An aspartate on a helix of the target, a DUF1330 domain-containing protein from Actinomycetota, sits at the centre of this site, among glutamates, small helical residues and a neighbouring strand. The binder is an antibody Fv. All the structures and binding outcomes here come from computation, and none has been measured.

Target: MTGLNVESDPLAKLVTRAGDGAIIVVNLVRLQPGKEEAHQSYLDAVGPILARHGGLPSYAGESLGTLIGEEHWDRVAITHYPSTQALHNFVTDPEFVALAPLRHDALEAGVVHVFRAP

Starting design: VH: QVELVQSGAEVKKPGESLKISCKGSGYNFADSTVGWVRQAPGKGLEWMGIILPIPDLPRYSPSFQGQVTISADKSISTAYLQWSSLKASDTAMYYCARRSPGYGWTALDYWGQGTLVTVSS VL: DIALTQPASVSGSPGQSITISCTGTSSNPGLYITFSWYQQHPGKAPKLMIYEDSNRRSGVSNRFSGSKSGNTASLTISGLQAEDEADYYCSSYDWSQSSWVFGGGTKLTVL

Predicted complex (target, then binder):
Amino acid sequence: MTGLNVESDPLAKLVTRAGDGAIIVVNLVRLQPGKEEAHQSYLDAVGPILARHGGLPSYAGESLGTLIGEEHWDRVAITHYPSTQALHNFVTDPEFVALAPLRHDALEAGVVHVFRAP
Amino acid sequence: QVELVQSGAEVKKPGESLKISCKGSGYNFADSTVGWVRQAPGKGLEWMGIILPIPDLPRYSPSFQGQVTISADKSISTAYLQWSSLKASDTAMYYCARRSPGYGWTALDYWGQGTLVTVSS
Amino acid sequence: DIALTQPASVSGSPGQSITISCTGTSSNPGLYITFSWYQQHPGKAPKLMIYEDSNRRSGVSNRFSGSKSGNTASLTISGLQAEDEADYYCSSYDWSQSSWVFGGGTKLTVL
């Protein structure tokens, strides 16, 4: 299993640190070879689920390359959530959880970072 | 060459069933999203829905949820649009279209030639 | 939800430049709206002309250009020709519904 595997302890720490404030979630992924359209299909399936929990994607795009450093990613998605509770409700949604095999099949690697929103 | 070829025109009566097809070639159909667009006579384009290639999942516009069935057979690179009971208001041109791959995913880059469906008594 | 509004018709003479507007609105604050443009001649399938606001599809004449200011997209056709007479649709993708949205279309008449 690659990509985000949300554990209760890390999420609890995020709730404490963020309080009631809005957050920005940055999802960076590296695709398995030939899985570009499969990943797109996953994103299409996820969008409505994310939206009903108050998620608002502000950007999604493909990498043009790495300017500095050795780390390489293929795609980024940046999503705003009104709170860590909204994020929690989304990641625990049974419909979202059921899509995990599709995500894992498409990705070689992934990372999700959570930031405070203005 | 990317091509989407649709089945021929249909003349039907209200209450009859119908299944029209869209065959893709020149690209990896099995990994691609295909959608359907309706155009009633003299009217604009209306999005009907898509078939996601994995997990073979249709998604419908709210206006068409429960009104049609969208499906695909990956083994023959073909998407389908079907009605269980046609109405006169289903008279329209129906197009299939492919989602553009990559960064341009907000676009439909290749379209079928259209299938005219006429429903009259 | 995204809604797209276009004028019903525009007209121009051969050689002129014309612009077709498309204004996008959304019930979701902060939604980024990216526009595409399609040309449709009578009895023919729509043809993608412009994607991601301003990128011309390969094979499309450079007389066609797209731009965006805020959530209003513009399709400009310079050096207007008789063959440009067609219906033009703007479109965007609503990820919250896994759906494309089309404007009502603009009929271009070349006088």
């Amino acid at each position: 299993m690659t990509g985000l595997n949300v554990e209760s302890d890390p999420l609890a720490k995020l709730v404490t640190r963020a309080g009631d404030g809005a957050i920005i979630v940055v999802n960076l992924v590296r695709l398995q070879p030939g899985k570009e359209e499969a990943h797109q299909s996953y994103l299409d399936a996820v969008g409505p689920i994310l939206a009903r929990h108050g998620g608002l994607p502000s950007y999604a795009g493909e990498s043009l390359g790495t300017l500095i450093g050795e780390e390489h990613w293929d795609r980024v998605a940046i999503t705003h959530y009104p709170s860590t509770q909204a994020l929690h409700n989304f990641v625990t949604d049974p419909e979202f959880v059921a899509l995990a095999p599709l995500r894992h099949d498409a990705l070689e690697a992934g990372v999700v970072h959570v930031f405070r929103a203005p | 060459q990317v091509e989407l070829v649709q089945s021929g025109a249909e003349v039907k009566k209200p209450g009859e069933s119908l299944k029209i097809s869209c065959k893709g070639s020149g690209y990896n159909f099995a990994d691609s999203t295909v959608g359907w667009v309706r155009q009633a006579p003299g009217k604009g384009l209306e999005w009907m829905g898509i078939i996601l290639p994995i997990p073979d999942l249709p998604r419908y516009s709210p206006s068409f949820q429960g009104q049609v069935t969208i499906s695909a057979d990956k083994s023959i690179s073909t998407a389908y649009l079907q009605w269980s009971s046609l109405k006169a208001s289903d008279t329209a041109m129906y197009y299939c279209a492919r989602r553009s791959p990559g960064y341009g995913w907000t676009a439909l880059d290749y379209w079928g030639q259209g299938t005219l469906v006429t429903v009259s008594s | 939800d995204i809604a797209l509004t276009q004028p019903a018709s525009v007209s121009g003479s051969p050689g002129q430049s014309i612009t077709i507007s498309c204004t996008g609105t959304s019930s979701n604050p902060g939604l980024y709206i990216t526009f595409s443009w399609y040309q449709q001649h009578p009895g023919k399938a729509p043809k993608l002309m412009i994607y991601e606001d301003s990128n011309r599809r390969s094979g499309v004449s450079n007389r066609f250009s797209g731009s965006k200011s805020g959530n209003t997209a513009s399709l400009t056709i310079s050096g207007l020709q008789a063959e440009d007479e067609a219906d033009y649709y703007c479109s965007s993708y609503d990820w919250s519904q896994s759906s494309w949205v089309f404007g009502g279309g603009t009929k271009l008449t070349v006088l």

Binder residues carry HC or LC for the heavy or light chain, and target residues have no prefix. Numbering is sequential along each chain and follows no antibody scheme. The aspartate is D44, which faces HC L52, HC R99, LC Y93 and LC S98 at the start. Each mutant is compared with the parent, the best design up to that point.

## HC I54->T

HC I54->T, in CDR-H2, leaves predicted affinity about the same, and the parent stays. The isoleucine rests against L102 and makes a backbone hydrogen bond to S41, whereas threonine holds no consistent contact. Those interactions appear to contribute little in the starting design.

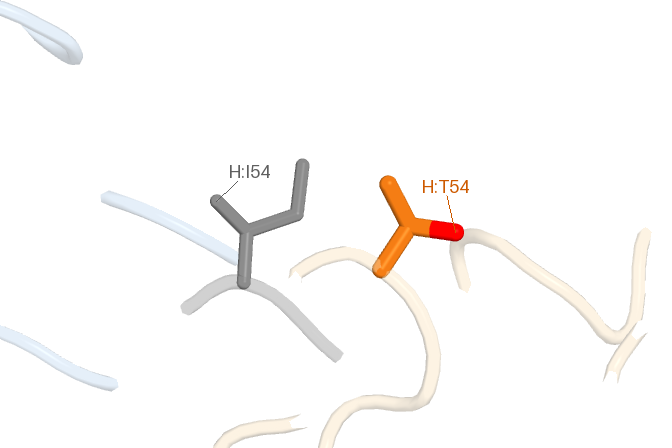
HC I54->T, with the old binder laid onto the new pose, the old side chain gray and the new one orange; target residues, blue in other close-ups, are too distant to draw. Only one of the repeated predictions is pictured each time, with dashes for its possible hydrogen bonds; only those that persist from model to model count as bonds in the text.

## HC D109->A

Predicted affinity is much higher with HC D109->A, and this mutant becomes the parent. Neither side chain at the base of CDR-H3 keeps contact with the target, so the effect looks indirect. HC D31 gains a salt bridge to K35, packing against A38 and a backbone hydrogen bond to S41. Meanwhile HC Y103 leaves G61, LC L31 leaves L56 and LC W95 leaves L50. Removing the carboxylate may let the loops settle differently, or ease repulsion from an acidic site, but the contacts do not establish the cause.

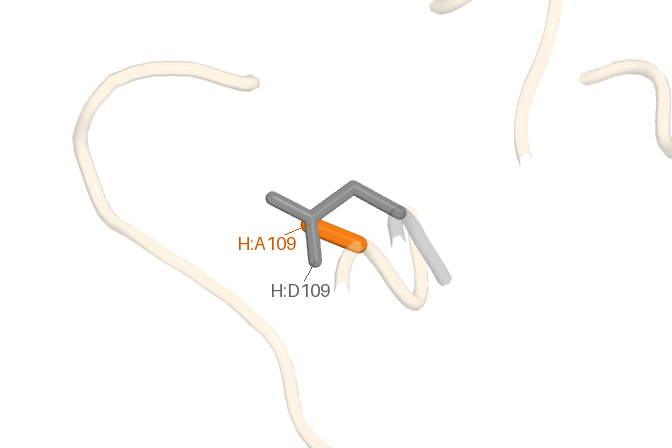
HC D109->A, with no target residue near enough to draw.

## HC L52->K

HC L52->K gives lower predicted affinity and is dropped. The CDR-H2 leucine lies against D44 and A45, and lysine keeps only the D44 packing, without forming a salt bridge. LC Y32 picks up S58, but HC D31 loses its bridge to K35 and HC P53 comes off S41. Despite the nearby acid, this spot probably suits a nonpolar side chain that can cover the A45 methyl group.

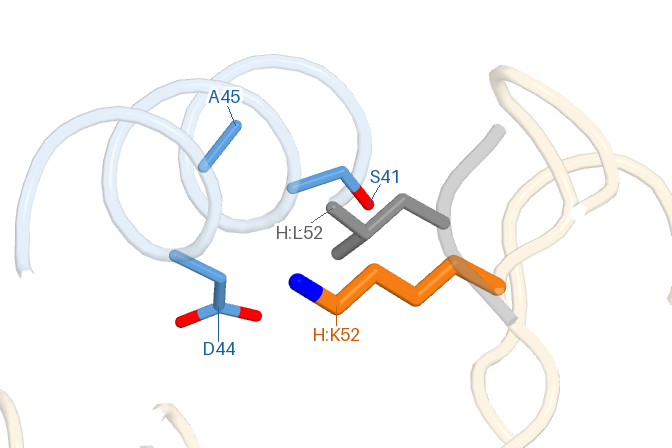
HC L52->K beside target S41, D44 and A45.

## HC P53->T

With HC P53->T, predicted affinity is essentially unchanged, so proline remains. Threonine gives up the proline's packing against S41, while HC W105 gains contact with E62. CDR-H2 does not seem to depend on the rigid ring here.

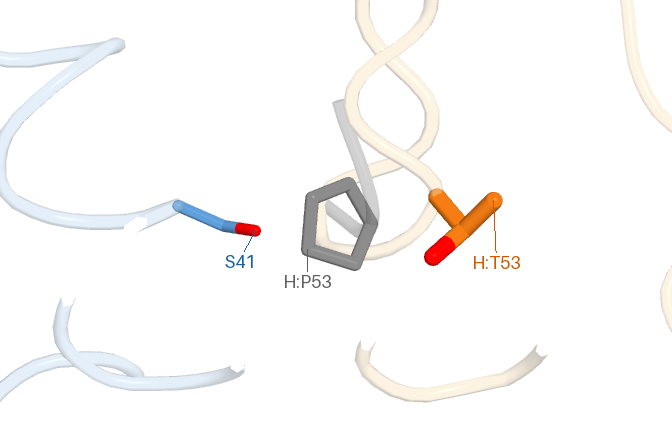
HC P53->T beside target S41.

## HC S100->I

The HC S100->I mutant is about level with the parent in predicted affinity and is not kept. This CDR-H3 serine only grazes E37, and isoleucine finds no lasting partner. The extra hydrophobic bulk apparently has no target surface to cover.

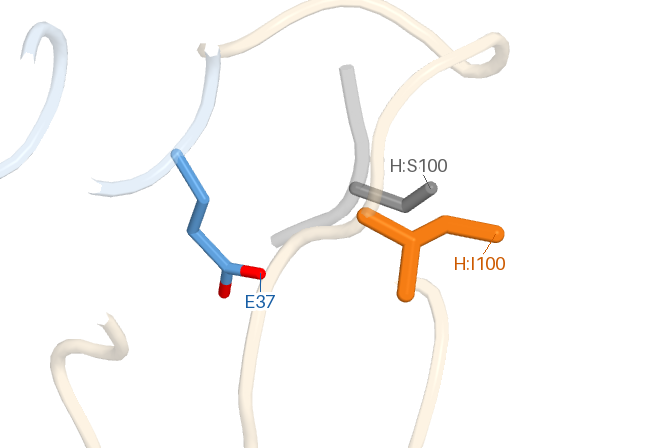
HC S100->I near target E37.

## HC R98->H

HC R98->H makes little difference to predicted affinity, and arginine is retained. Its salt bridge from the start of CDR-H3 to E37 becomes a hydrogen bond from histidine. A polar partner may be enough for this glutamate, or the contact may simply count for little.

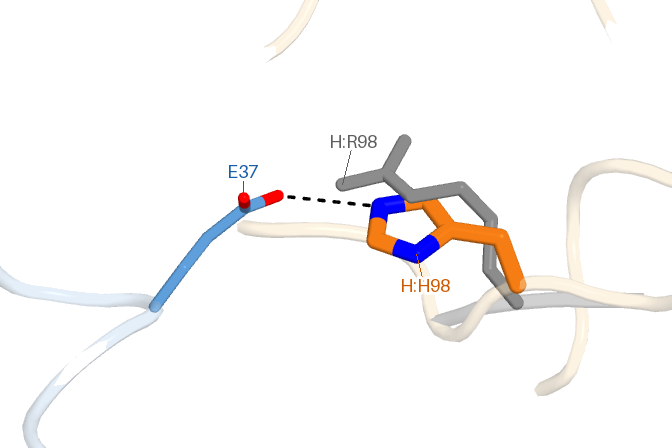
HC R98->H with target E37.

## HC D31->Q

Predicted affinity holds about steady for HC D31->Q, in CDR-H1, and the parent stands. Glutamine keeps the A38 packing and the backbone hydrogen bond to S41. It loses the salt bridge to K35, but also removes a negative charge close to D105, and these effects may cancel. In CDR-H2, HC I50, HC L52 and HC L57 gain contact with D44, S41 and A45 respectively, while HC P53 leaves S41 and HC I54 leaves L102.

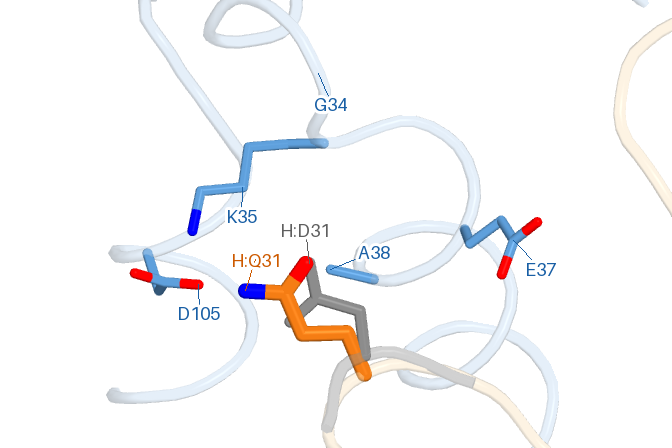
HC D31->Q among target G34, K35, E37, A38 and D105.

## LC S96->T

LC S96->T has no clear effect on predicted affinity and is not carried forward. The CDR-L3 serine skims G47, P48 and A51, whereas threonine, with its extra methyl group, settles against A51. LC L31 also reaches L56, and LC Y32 gains S58 packing and a main-chain hydrogen bond with P57. A longer set of contacts does not by itself improve the prediction.

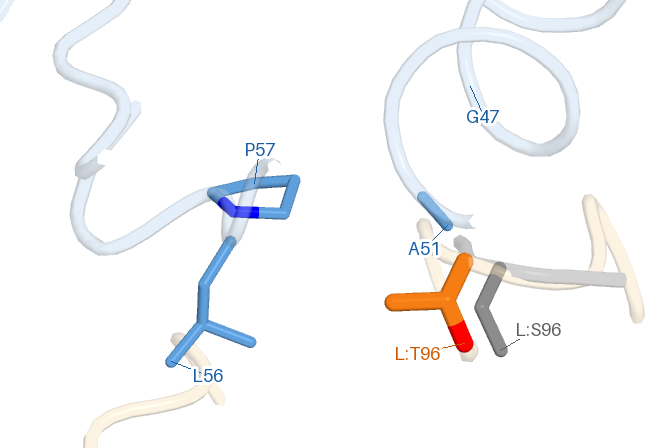
LC S96->T with target G47, A51, L56 and P57.

## HC R99->L

HC R99->L makes predicted affinity much lower, and the parent is kept. The CDR-H3 arginine lies along Q40 and forms a salt bridge with D44. The leucine mutant cannot be placed reliably on the target, so its contacts are unknown. Leucine has neither the reach nor the charge to pair with D44, which is the likely problem.

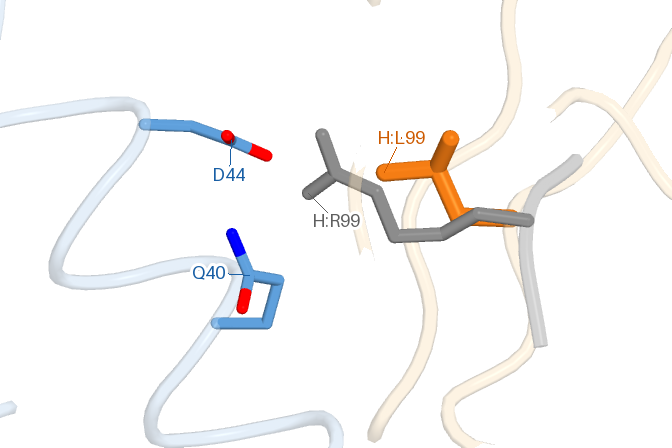
HC R99->L, with the mutant laid onto the parent's pose beside target Q40 and D44.

## HC L52->I

For HC L52->I, predicted affinity is higher, and the mutation joins HC D109->A in the parent. Isoleucine keeps the leucine's contacts with D44 and A45 and adds S41. Around it, HC T33 gains a backbone hydrogen bond to S41, HC I50 meets D44 and HC L57 meets A45, although HC P53 loses S41 and HC I54 loses L102. Branching closer to the backbone may fit this helix face more snugly. Taken with the lysine mutant, this suggests that both shape and nonpolar character matter.

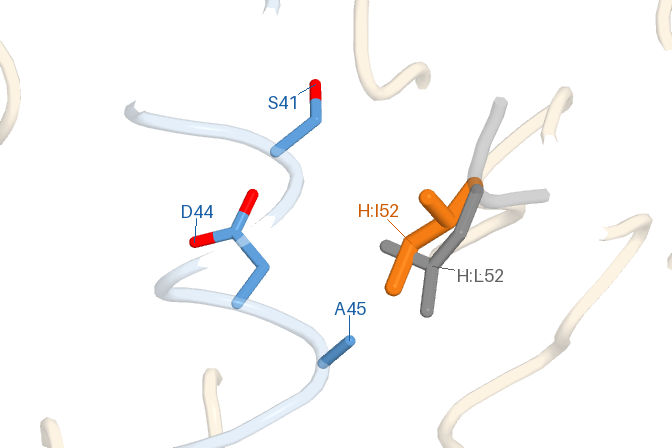
HC L52->I beside target S41, D44 and A45.

## HC W105->N

HC W105->N leaves predicted affinity roughly where it was, and tryptophan stays. Its ring spreads from CDR-H3 across E36, E37, Q40 and R75, and the residue hydrogen-bonds to E62. Asparagine retains only the Q40 packing and a bond to E62, while HC I54 and HC P55 gain contact with the target's L102 and L99. The ring may earn little on such a charged surface, or the new packing may compensate for its loss.

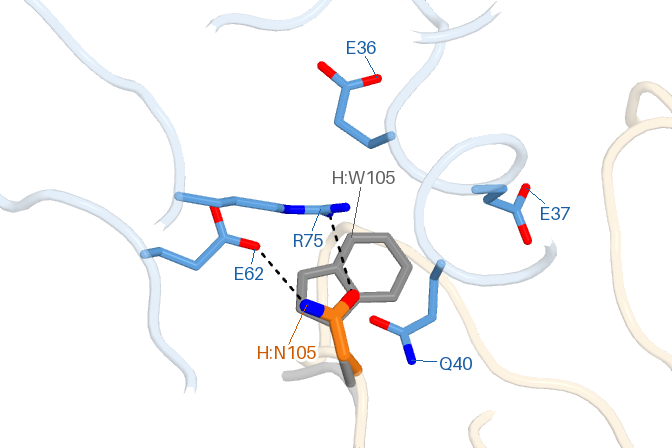
HC W105->N among target E36, E37, Q40, E62 and R75.

## LC S98->L

Predicted affinity is far lower for LC S98->L, which is discarded. The CDR-L3 serine hydrogen-bonds to the backbone of D44 and nestles against D44 and P48. Leucine keeps the packing but has no hydroxyl for the bond. Across the site, HC T33 loses its hydrogen bonds to S41 and D44 and instead leans on S41. The larger side chain plausibly disturbs how the helix sits between the chains, costing polar contacts on both sides.

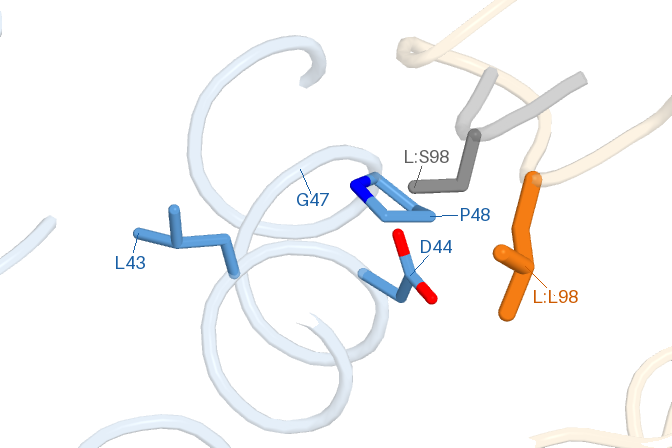
LC S98->L with target L43, D44, G47 and P48.

## HC I50->V

The HC I50->V mutant has much the same predicted affinity as the parent and does not replace it. Shorter by one carbon, valine loses the isoleucine's contact with D44. LC S98 also loses its packing against D44 and P48, while HC P53 gains S41, HC I54 gains L102 and LC L31 gains P57. Packing around D44 seems easier to trade than the polar bonds to it.

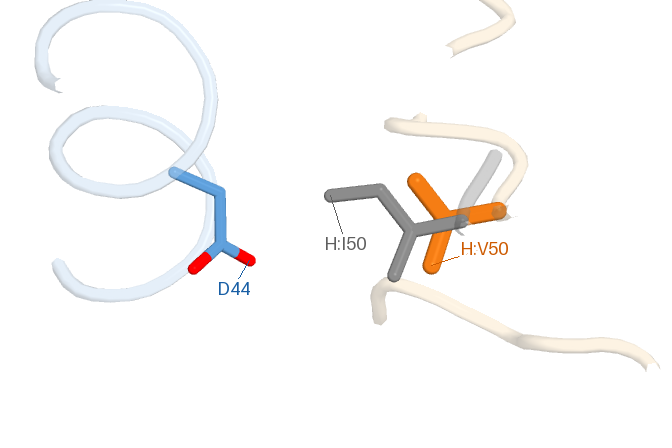
HC I50->V beside target D44.

## HC R99->H

With HC R99->H, predicted affinity is much lower, so arginine stays. As with leucine, no trustworthy placement emerges to compare with the arginine's Q40 packing and D44 salt bridge. Histidine is polar, but short and mostly uncharged at neutral pH. Both replacements point to a need for a long, positive side chain, in contrast to neighbouring HC R98, where histidine is tolerated.

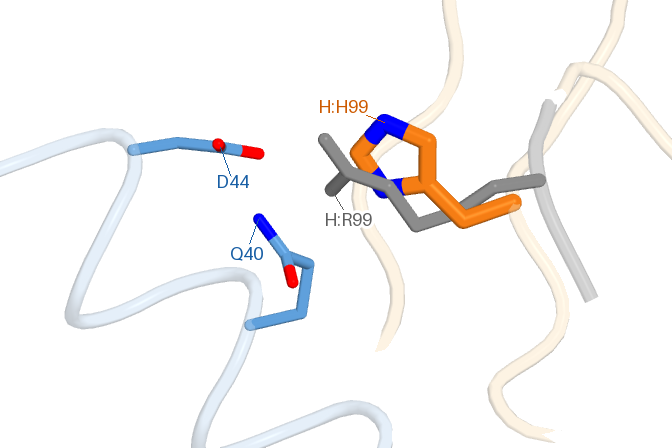
HC R99->H with target Q40 and D44.

## LC W95->P

LC W95->P yields higher predicted affinity and is carried forward. In the parent, this CDR-L3 tryptophan touches P57 and A60, and proline keeps only P57. HC P55 gains contact with the target's L99, and HC D31 loses both its K35 salt bridge and its unfavourable approach to D105. The contacts do not readily explain the gain, though proline may hold the loop in a suitable shape.

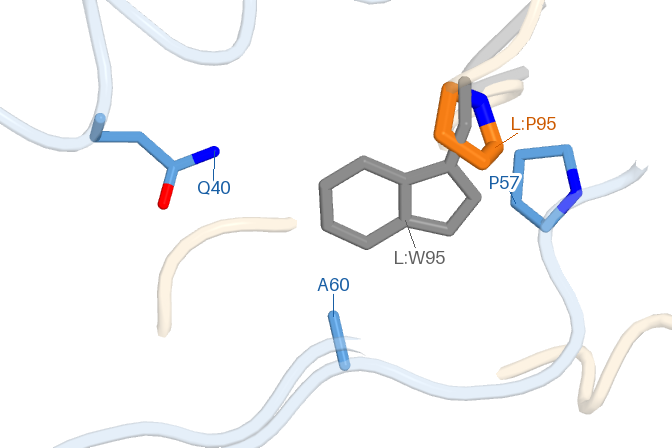
LC W95->P with target Q40, P57 and A60.

## The final design

The best design of the series combines HC D109->A, HC L52->I and LC W95->P. Its predicted affinity is much higher than that of the start, and its interface is modelled with confidence.

Final design: VH: QVELVQSGAEVKKPGESLKISCKGSGYNFADSTVGWVRQAPGKGLEWMGIIIPIPDLPRYSPSFQGQVTISADKSISTAYLQWSSLKASDTAMYYCARRSPGYGWTALAYWGQGTLVTVSS VL: DIALTQPASVSGSPGQSITISCTGTSSNPGLYITFSWYQQHPGKAPKLMIYEDSNRRSGVSNRFSGSKSGNTASLTISGLQAEDEADYYCSSYDPSQSSWVFGGGTKLTVL

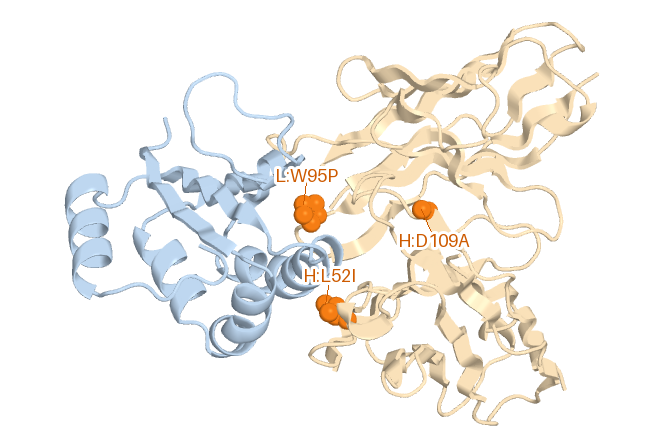
The whole final complex, with the target pale blue, the binder pale orange and the side chains changed by HC L52->I, HC D109->A and LC W95->P as orange spheres.

## What this target wants

The predictions favor a binder that surrounds D44 with polar partners. The clearest requirements are a long, positive side chain at HC R99 for the salt bridge and a small hydrogen-bond donor at LC S98 for the D44 backbone. HC T33 and LC Y93 also bond to D44, HC R59 pairs with E95, and LC N28 and LC Y32 follow the strand from L56 to Y59, although no mutant tests these positions.

Over S41, D44 and A45, the preferred side chain is branched and nonpolar, as in HC I52. The predictions also favor HC A109 over aspartate and LC P95 over tryptophan, probably for indirect reasons. HC D31, HC I50, HC P53, HC I54, HC R98, HC S100, HC W105 and LC S96 each tolerate the replacement tried, without benefit. The changes to avoid, by these predictions, are a shorter, uncharged residue in place of HC R99, a bulky hydrophobic one in place of LC S98, and lysine at HC position 52.